Researcher: The starting design is a 69-residue minibinder against a MaoC-like domain protein from Gammaproteobacteria.

Target: MNLLENYTINELSVGQTASYSKTLTERDIVLFAACSGDVNPVHLDKDYAATTPFGEPIGHGMWTGALVSAAIATCLPGPGSVYRSQSIAFKHPVKPGDVVTVTLTVAEIKARIKLVTLACEAHNQDGKLIAKGTAEVIAPSEKLSIKAGELPDIRVG

Starting binder: MTQFEAYDEIVALHNELEADPSPETLADAKRRTRRFIRETEGEPAAAALFEAYLAVLNGVDPQDVNFNQ

Modelled complex:
């Protein structure tokens, strides 16, 4: 059973961290393009991408942003969090095969209104900074231990 | 007023109180929060957030109130 846990406001501390990792696959690029509508050929067209400084198709910057969202919603503070705002700056492209790790750090807690500020950083397998930013979330109101959602089998091509 | 807009007002009230935590600022925050409760009478999600904040201003532990309406 794949259970997700959370942290309520009194369980959070400044300096607390969590991490979340995912490998970017070519399949992920296609799925993100399909659901987002971002069909820029730099992501999907090998011939076009070969003419760019990247030399090959690159992942969407906002795919890394989606990993930050996943880390918040499933890890810290986890289920029941209300995502209020996000800033993000992109520092390095992500390529197929890269492992992107998001690290969240609790930077500030306004306990009386349950507002938590998270520092967000994403690094690849070589330690390169991919993206960084700040999120504001409202901490979960109740302690939860709930089953993760299940994905259907999804085929591309 | 949506619950998202209500929370923004609560953040603004709280920031004023943090900047000047005098008894007068606290009393003003309570007065303004009560006014928001009246103004959102027909908008239960927004009103619930202001009632939660008023409870916190009156000393209720934040763990015991819900801001995720």
């Amino acid at each position: 059973m794949n259970l997700l846990e959370n942290y309520t406001i009194n369980e959070l501390s400044v300096g607390q961290t969590a991490s979340y990792s995912k490998t970017l696959t070519e399949r992920d690029i296609v799925l993100f393009a399909a659901c987002s509508g971002d069909v820029n050929p730099v992501h999907l067209d090998k011939d076009y991408a070969a003419t760019t400084p990247f030399g090959e198709p690159i992942g969407h910057g906002m795919w890394t942003g989606a990993l930050v969202s996943a880390a918040i919603a499933t890890c810290l503070p986890g289920p029941g969090s209300v995502y209020r705002s996000q800033s993000i700056a992109f520092k390095h492209p992500v390529k197929p095969g890269d492992v992107v790790t998001v690290t969240l750090t609790v930077a500030e807690i306004k306990a009386r209104i349950k507002l938590v500020t998270l520092a967000c950083e994403a690094h690849n397998q070589d330690g390169k900074l991919i993206a960084k930013g700040t999120a504001e979330v409202i901490a979960p109101s109740e302690k939860l231990s709930i089953k993760a959602g299940e994905l259907p089998d999804i085929r591309v091509g | 007023m949506t619950q998202f807009e209500a929370y923004d007002e609560i953040v603004a009230l709280h920031n004023e109180l943090e900047a000047d935590p005098s008894p007068e600022t606290l009393a003003d925050a309570k007065r303004r929060t009560r006014r928001f409760i009246r103004e959102t009478e027909g908008e239960p999600a927004a009103a619930a957030l202001f009632e939660a904040y008023l409870a916190v201003l009156n000393g209720v532990d934040p763990q015991d109130v819900n801001f995720n309406q």

How does it sit?

Modeller: The binder's first and third helices and its tail surround the target loop carrying Arg112, Ile113 and Lys114, while its Tyr7 and Asp8 reach Arg84 on a target strand. All structures and binding outcomes here are computed, not measured.

Researcher: The first round changes binder asparagine 66 to serine. This tail residue packs against and hydrogen-bonds to target Ser141. What happens?

Modeller: The substitution is predicted to be very damaging, and no reliable pose emerges. Shorter serine may fail to secure this design's tail.

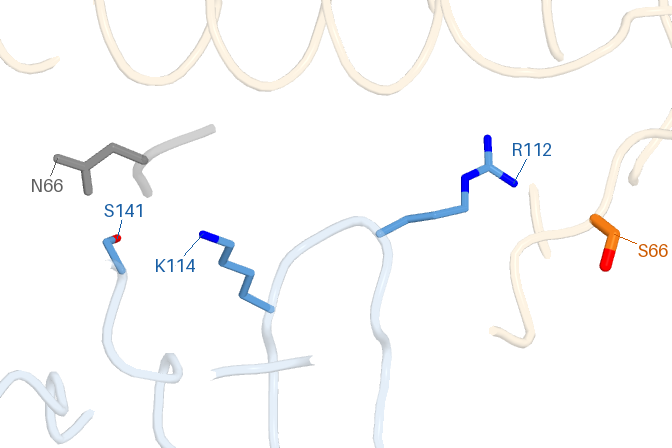
Asparagine 66 to serine, overlaid on the earlier pose near target Lys114 and Ser141, with the old side chain gray, the new orange and the target blue. Dashes in these pictures mark polar contacts in a single prediction; only those that persist from model to model count as bonds in the text.

Researcher: And phenylalanine 67 to tyrosine? The tail's ring lies against target Ile113 and Lys114.

Modeller: It is predicted to bind far worse. The placement is too uncertain to show why an added hydroxyl costs so much here.

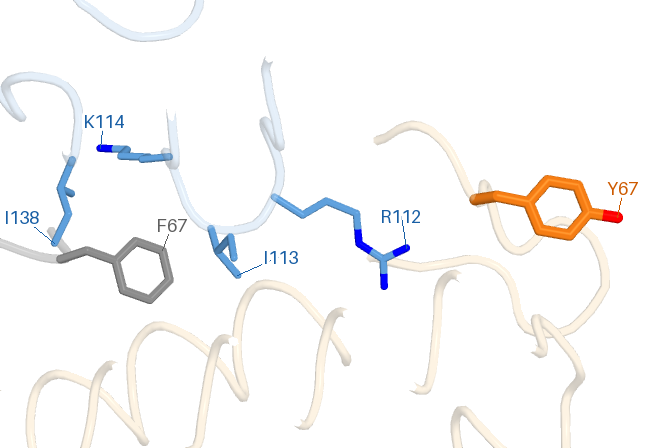
Phenylalanine 67 to tyrosine, overlaid on the earlier pose beside target Arg112, Ile113 and Lys114.

Researcher: What about isoleucine 10 to phenylalanine, proline 62 to phenylalanine and phenylalanine 67 to tryptophan? Ile10 and Phe67 touch target Ile113; Pro62 meets Ala111, Arg112 and Lys114.

Modeller: They are predicted to weaken binding greatly, leaving no dependable pose. The larger rings may crowd the target loop.

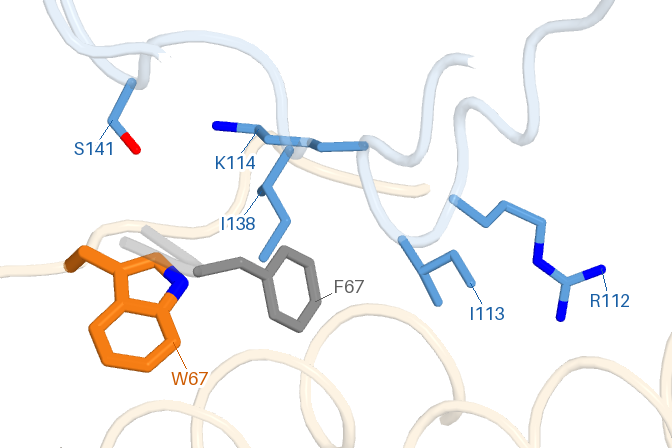
Phenylalanine 67 to tryptophan, overlaid on the earlier pose near target Ile113, Lys114 and Ile138.

Researcher: Next come leucine 26 to tryptophan, leucine 57 to tyrosine and asparagine 66 to glutamine. Leu26 has no lasting target contact, Leu57 grazes Arg112, and Asn66 holds Ser141.

Modeller: Much worse binding is predicted, with an uncertain placement. The added bulk could disturb either the binder's helices or its tail.

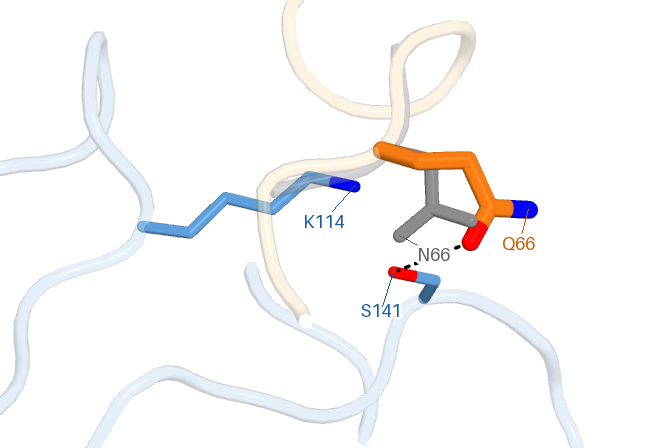
Asparagine 66 to glutamine, with target Lys114 and Ser141.

Researcher: Glutamine 63 to tyrosine? This tail residue hydrogen-bonds to target Thr8 and rests on Asn10.

Modeller: That is predicted to weaken binding. Tyrosine still rests on Asn10 but loses the hydrogen bond, and binder Ile10 and Asn66 lose packing. A flexible amide probably suits this polar patch better.

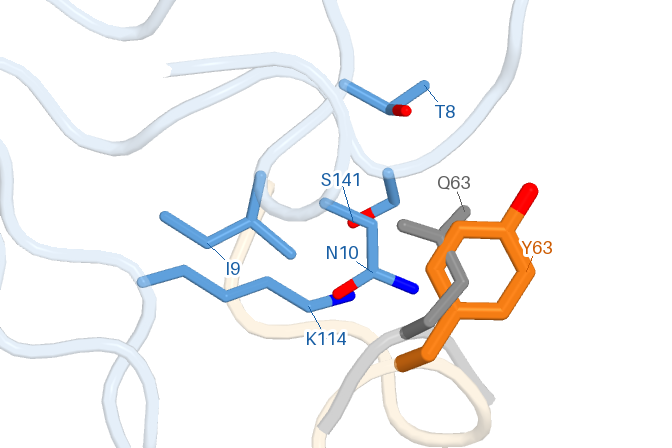
Glutamine 63 to tyrosine, with target Thr8 and Asn10.

Researcher: Consider histidine 14 to aspartate, phenylalanine 67 to tyrosine and asparagine 68 to threonine. His14, on the first helix, packs against target Arg112 and Ile113, and Phe67 against Ile113 and Lys114. Asn68 touches Val82 and hydrogen-bonds to the Gly80 and Ala139 backbones.

Modeller: Together they are predicted to be strongly advantageous, and this becomes the current lead. Asp14 forms a salt bridge with Arg112, whose backbone also gains a hydrogen bond from Tyr67. Thr68 packs against Val82 and Ile138 and hydrogen-bonds to Ser141. Tyr67 alone fared badly, so its value seems to depend on the accompanying substitutions.

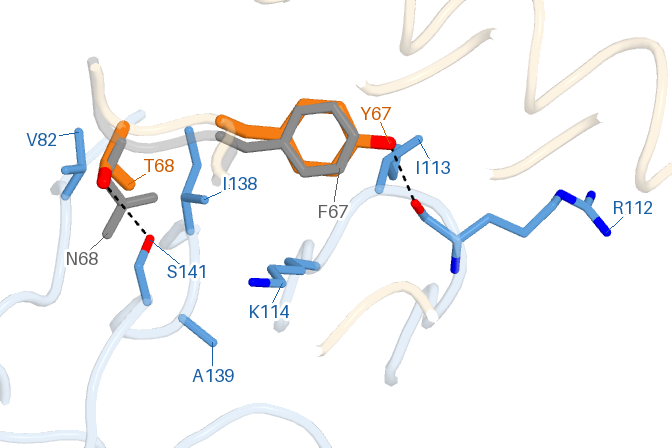
Asparagine 68 to threonine and phenylalanine 67 to tyrosine, with target Val82, Arg112, Ile138 and Ser141.

Researcher: On that lead, what of tyrosine 7 to phenylalanine, proline 62 to glutamine and valine 65 to alanine? Tyr7 lies against target Arg84, Ile113, Leu115 and Ile138, hydrogen-bonding to the Ile113 backbone. Pro62 and Val65 bond to Lys114 through their backbones.

Modeller: This variant is predicted to bind far worse. The pose shifts, Phe7 loses Ile113, and Gln62 and Ala65 let go of the target. Losing the hydroxyl or loosening the tail could each explain it.

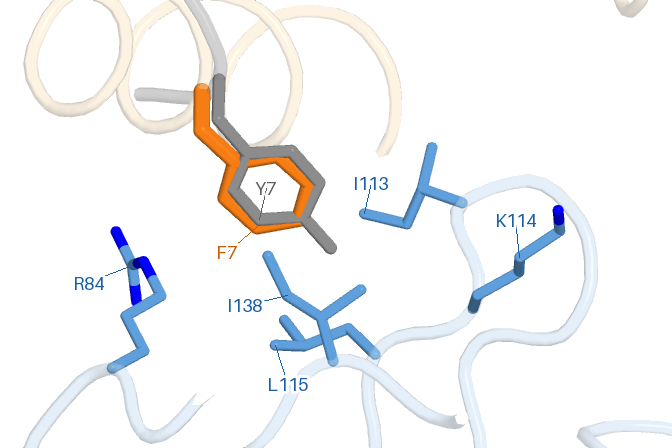
Tyrosine 7 to phenylalanine, with target Arg84, Ile113, Leu115 and Ile138.

Researcher: And aspartate 14 to glutamate, aspartate 61 to asparagine and glutamine 63 to lysine? Asp14 pairs with target Arg112, Asp61 brushes Asn10, and Gln63 now hydrogen-bonds to Asn10.

Modeller: Weaker binding is predicted. Glu14 keeps the salt bridge and Asn61 still brushes Asn10, but Lys63 loses its hydrogen bond. A more positive tail may also be unwelcome beside target Lys114.

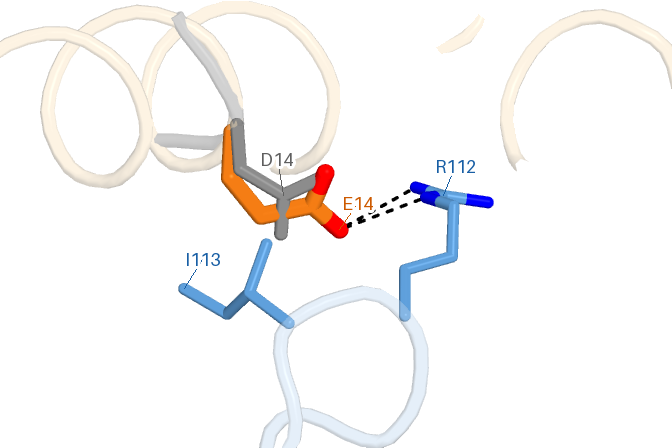
Aspartate 14 to glutamate, with target Arg112 and Ile113.

Researcher: How about valine 60 to glutamate, asparagine 66 to threonine and tyrosine 67 to phenylalanine? Val60 has no stable target contact, Asn66 bonds to Ser141, and Tyr67 to the Arg112 backbone.

Modeller: The set is predicted to be highly damaging. Glu60 gains no contact, both hydrogen bonds vanish, and Thr68 loses Ile138 and Ser141, suggesting a loosened tail.

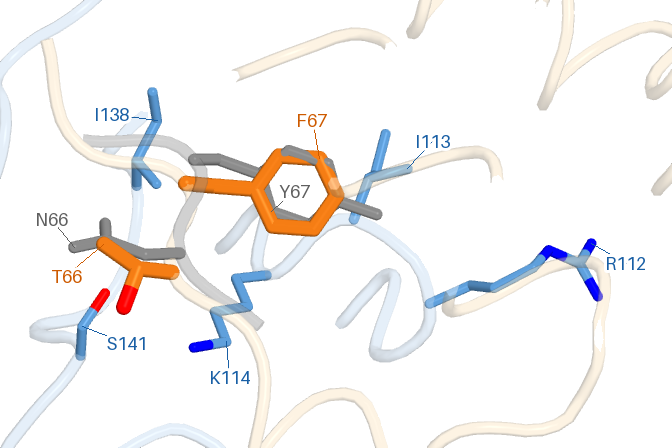
Tyrosine 67 to phenylalanine and asparagine 66 to threonine, with target Arg112, Lys114 and Ser141.

Researcher: What does asparagine 66 to serine do in the current lead, where Asn66 still packs against and bonds to target Ser141?

Modeller: Here it is predicted to be tolerated, with no real gain, so the lead stays. Serine keeps the hydrogen bond without the packing. Unlike the starting design, this one may have enough support elsewhere to afford that.

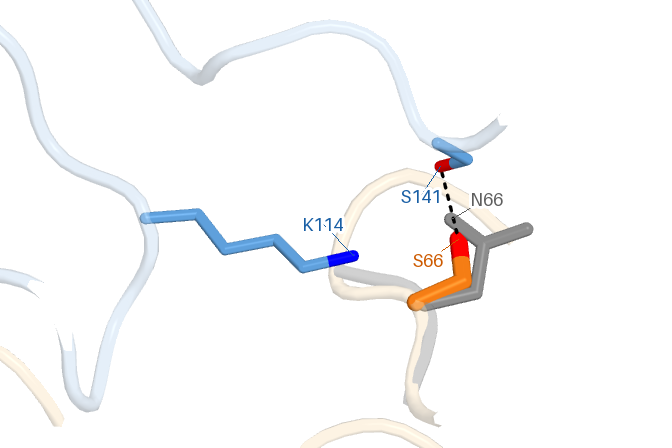
Asparagine 66 to serine, with target Lys114 and Ser141.

Researcher: Glutamate 39 to glutamine, on the second helix, with no regular target contact?

Modeller: Predicted binding is essentially unchanged, and Glu39 stays. Glutamine makes no contact either, so this charge probably matters little.

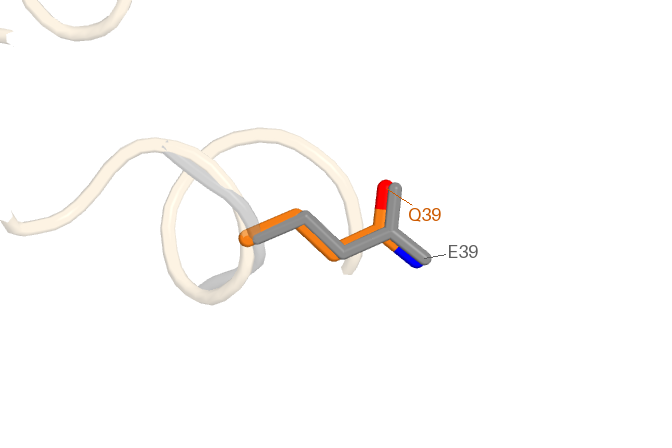
Glutamate 39 to glutamine, with no target residue close enough to draw.

Researcher: Then tyrosine 7 to methionine, alanine 27 to glutamate and glutamine 63 to serine? Tyr7 spans target Arg84, Ile113, Leu115 and Ile138, Ala27 is off the interface, and Gln63 bonds to Asn10.

Modeller: These are predicted to weaken binding sharply. Ser63 keeps its hydrogen bond and Glu27 stays clear, but Met7 retains only packing with the isoleucines. The missing ring and hydroxyl are plausible causes.

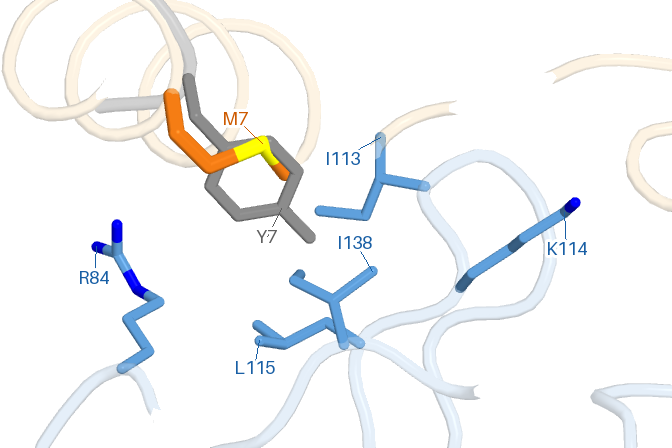
Tyrosine 7 to methionine, with target Arg84, Ile113, Leu115 and Ile138.

Researcher: Take glutamate 18 to tyrosine, tyrosine 53 to alanine and glutamine 63 to isoleucine. Glu18, on the first helix, pairs with target Lys110 near Glu108. Tyr53, on the third, packs against Ile113, and Gln63 bonds to Asn10.

Modeller: The combination is predicted to bind much worse. Tyr18 only grazes Arg112, Ala53 no longer reaches the target, and Ile63 packs without hydrogen-bonding. Any of these losses could contribute.

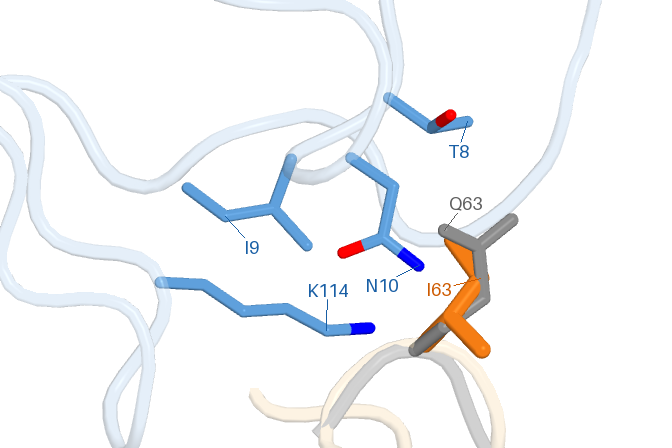
Glutamine 63 to isoleucine, with target Thr8 and Asn10.

Researcher: Leucine 49 to alanine? It sits on the third helix without a persistent target contact.

Modeller: This is predicted to be advantageous and joins the current lead. Ala49 makes no contact either, and Asn66 and Thr68 lose their hydrogen bonds to target Ser141, so the contacts don't explain the gain. The helices may settle differently.

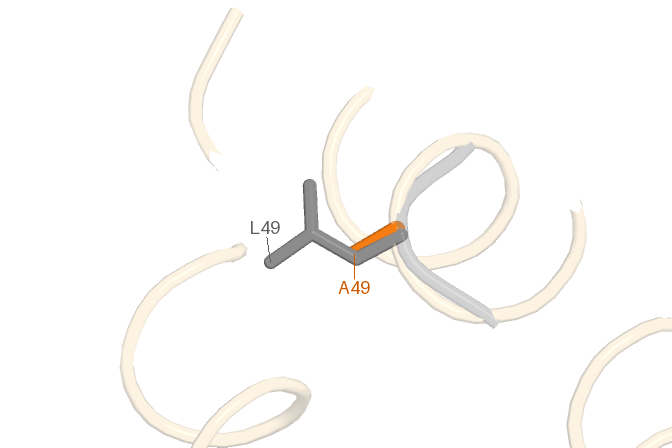
Leucine 49 to alanine, with no target residue near enough to show.

Researcher: What about glutamate 18 to tyrosine alone, at the salt bridge with target Lys110?

Modeller: It is predicted to be severely damaging. Tyr18 merely brushes Arg112, the pose moves, and binder Tyr7 loses packing with Ile113 and Leu115. The salt bridge likely helps position the helix, outweighing repulsion from target Glu108.

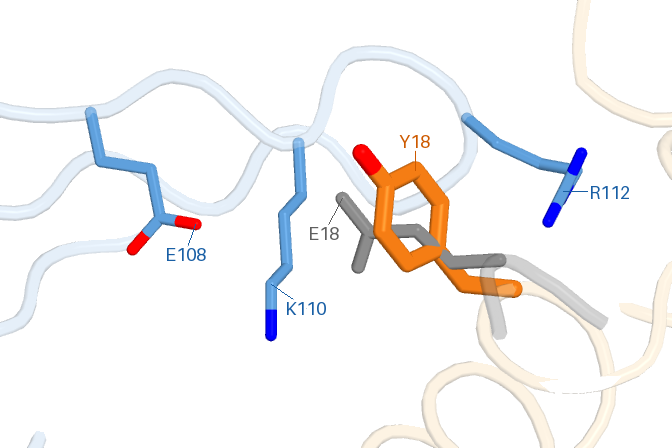
Glutamate 18 to tyrosine, with target Glu108, Lys110 and Arg112.

Researcher: And aspartate 14 to serine, asparagine 15 to aspartate and tyrosine 67 to phenylalanine? Asp14 and Tyr67 hold target Arg112, while Asn15 hydrogen-bonds to Lys110.

Modeller: Far weaker binding is predicted. Asp15 pairs with Lys110, but Glu18 loses that partner, and Ser14, Leu17 and Phe67 all lack contact with Arg112. An exchanged salt bridge apparently cannot compensate for releasing the arginine.

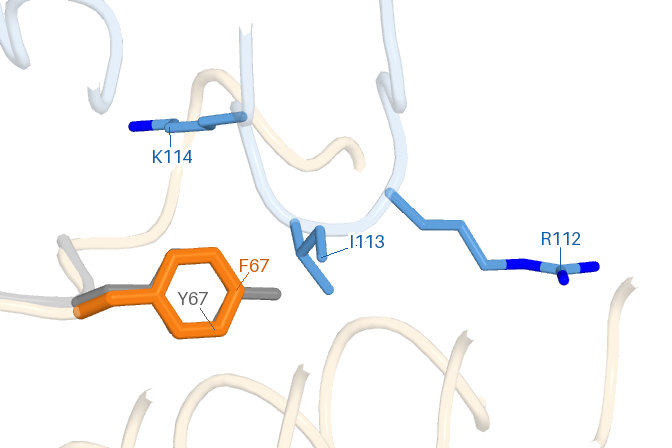
Tyrosine 67 to phenylalanine, with target Arg112, Ile113 and Lys114.

Researcher: How do phenylalanine 4 to methionine, tyrosine 7 to glutamine and tyrosine 53 to phenylalanine fare? Phe4 skims target Val82, Tyr7 lies between the Ile113 loop and the strands, and Tyr53 touches Ile113.

Modeller: They are predicted to bind far worse. Met4 packs against Arg84 and Phe53 against Arg112 and Ile113, but Gln7 only skims Arg84 and Ile138. That again suggests Tyr7 matters, though no round changes it alone.

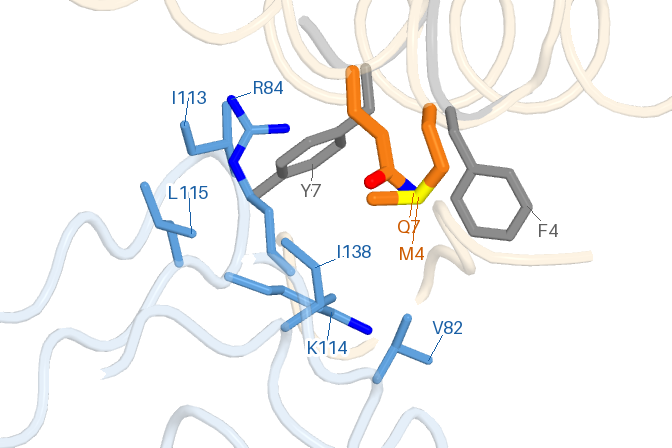
Tyrosine 7 to glutamine and phenylalanine 4 to methionine, with target Val82, Arg84 and Ile138.

Researcher: Tyrosine 67 to leucine? The ring covers target Arg112, Ile113 and Lys114, and bonds to the Arg112 backbone.

Modeller: The substitution is predicted to weaken binding greatly. Leucine keeps only Ile113, and contacts gained elsewhere in the tail don't compensate. This lead seems to need tyrosine's reach and hydrogen bonding.

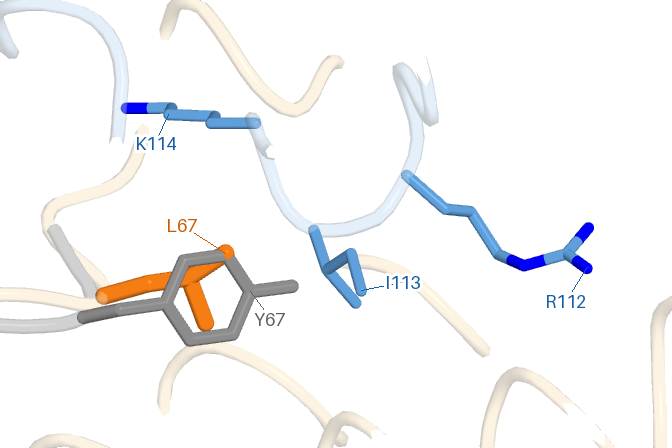
Tyrosine 67 to leucine, with target Arg112, Ile113 and Lys114.

Researcher: Which design is best overall?

Modeller: The one carrying histidine 14 to aspartate, leucine 49 to alanine, phenylalanine 67 to tyrosine and asparagine 68 to threonine. It is predicted to bind far better than the start, with a confidently modelled interface.

Final binder: MTQFEAYDEIVALDNELEADPSPETLADAKRRTRRFIRETEGEPAAAAAFEAYLAVLNGVDPQDVNYTQ

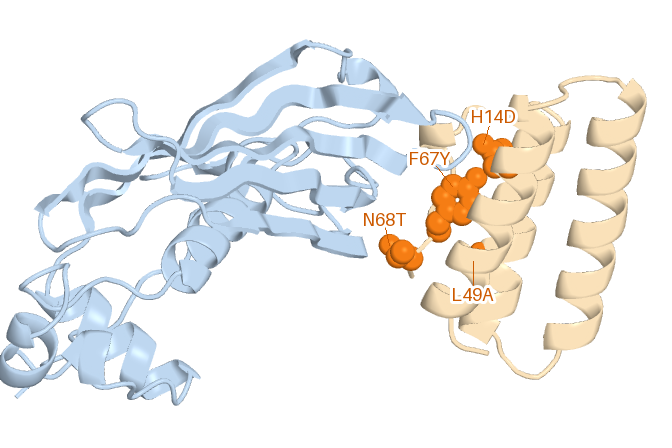
The final complex, with the target pale blue, the binder pale orange and the side chains that differ from the start as orange spheres.

Researcher: What does this target want from a binder?

Modeller: The predictions favor enclosing target Ile113 with nonpolar and aromatic side chains: binder Ile10, Val11, Tyr53, Tyr7 and Tyr67. Those last two also hydrogen-bond to the target loop's backbone, though Tyr67 appears useful only alongside Asp14, Thr68 or both. Acidic residues at binder positions 8, 14 and 18 meet target Arg84, Arg112 and Lys110. In the tail, the predictions favor keeping Pro62 and Val65, whose backbones hold Lys114, along with glutamine at 63 and asparagine or, in the improved design, serine at 66. Alanine is preferred to leucine at 49, for unclear reasons. They argue against adding bulky rings to the tail, giving up the Glu18 salt bridge, or removing the ring or hydroxyl from Tyr7 or Tyr67 in the final design.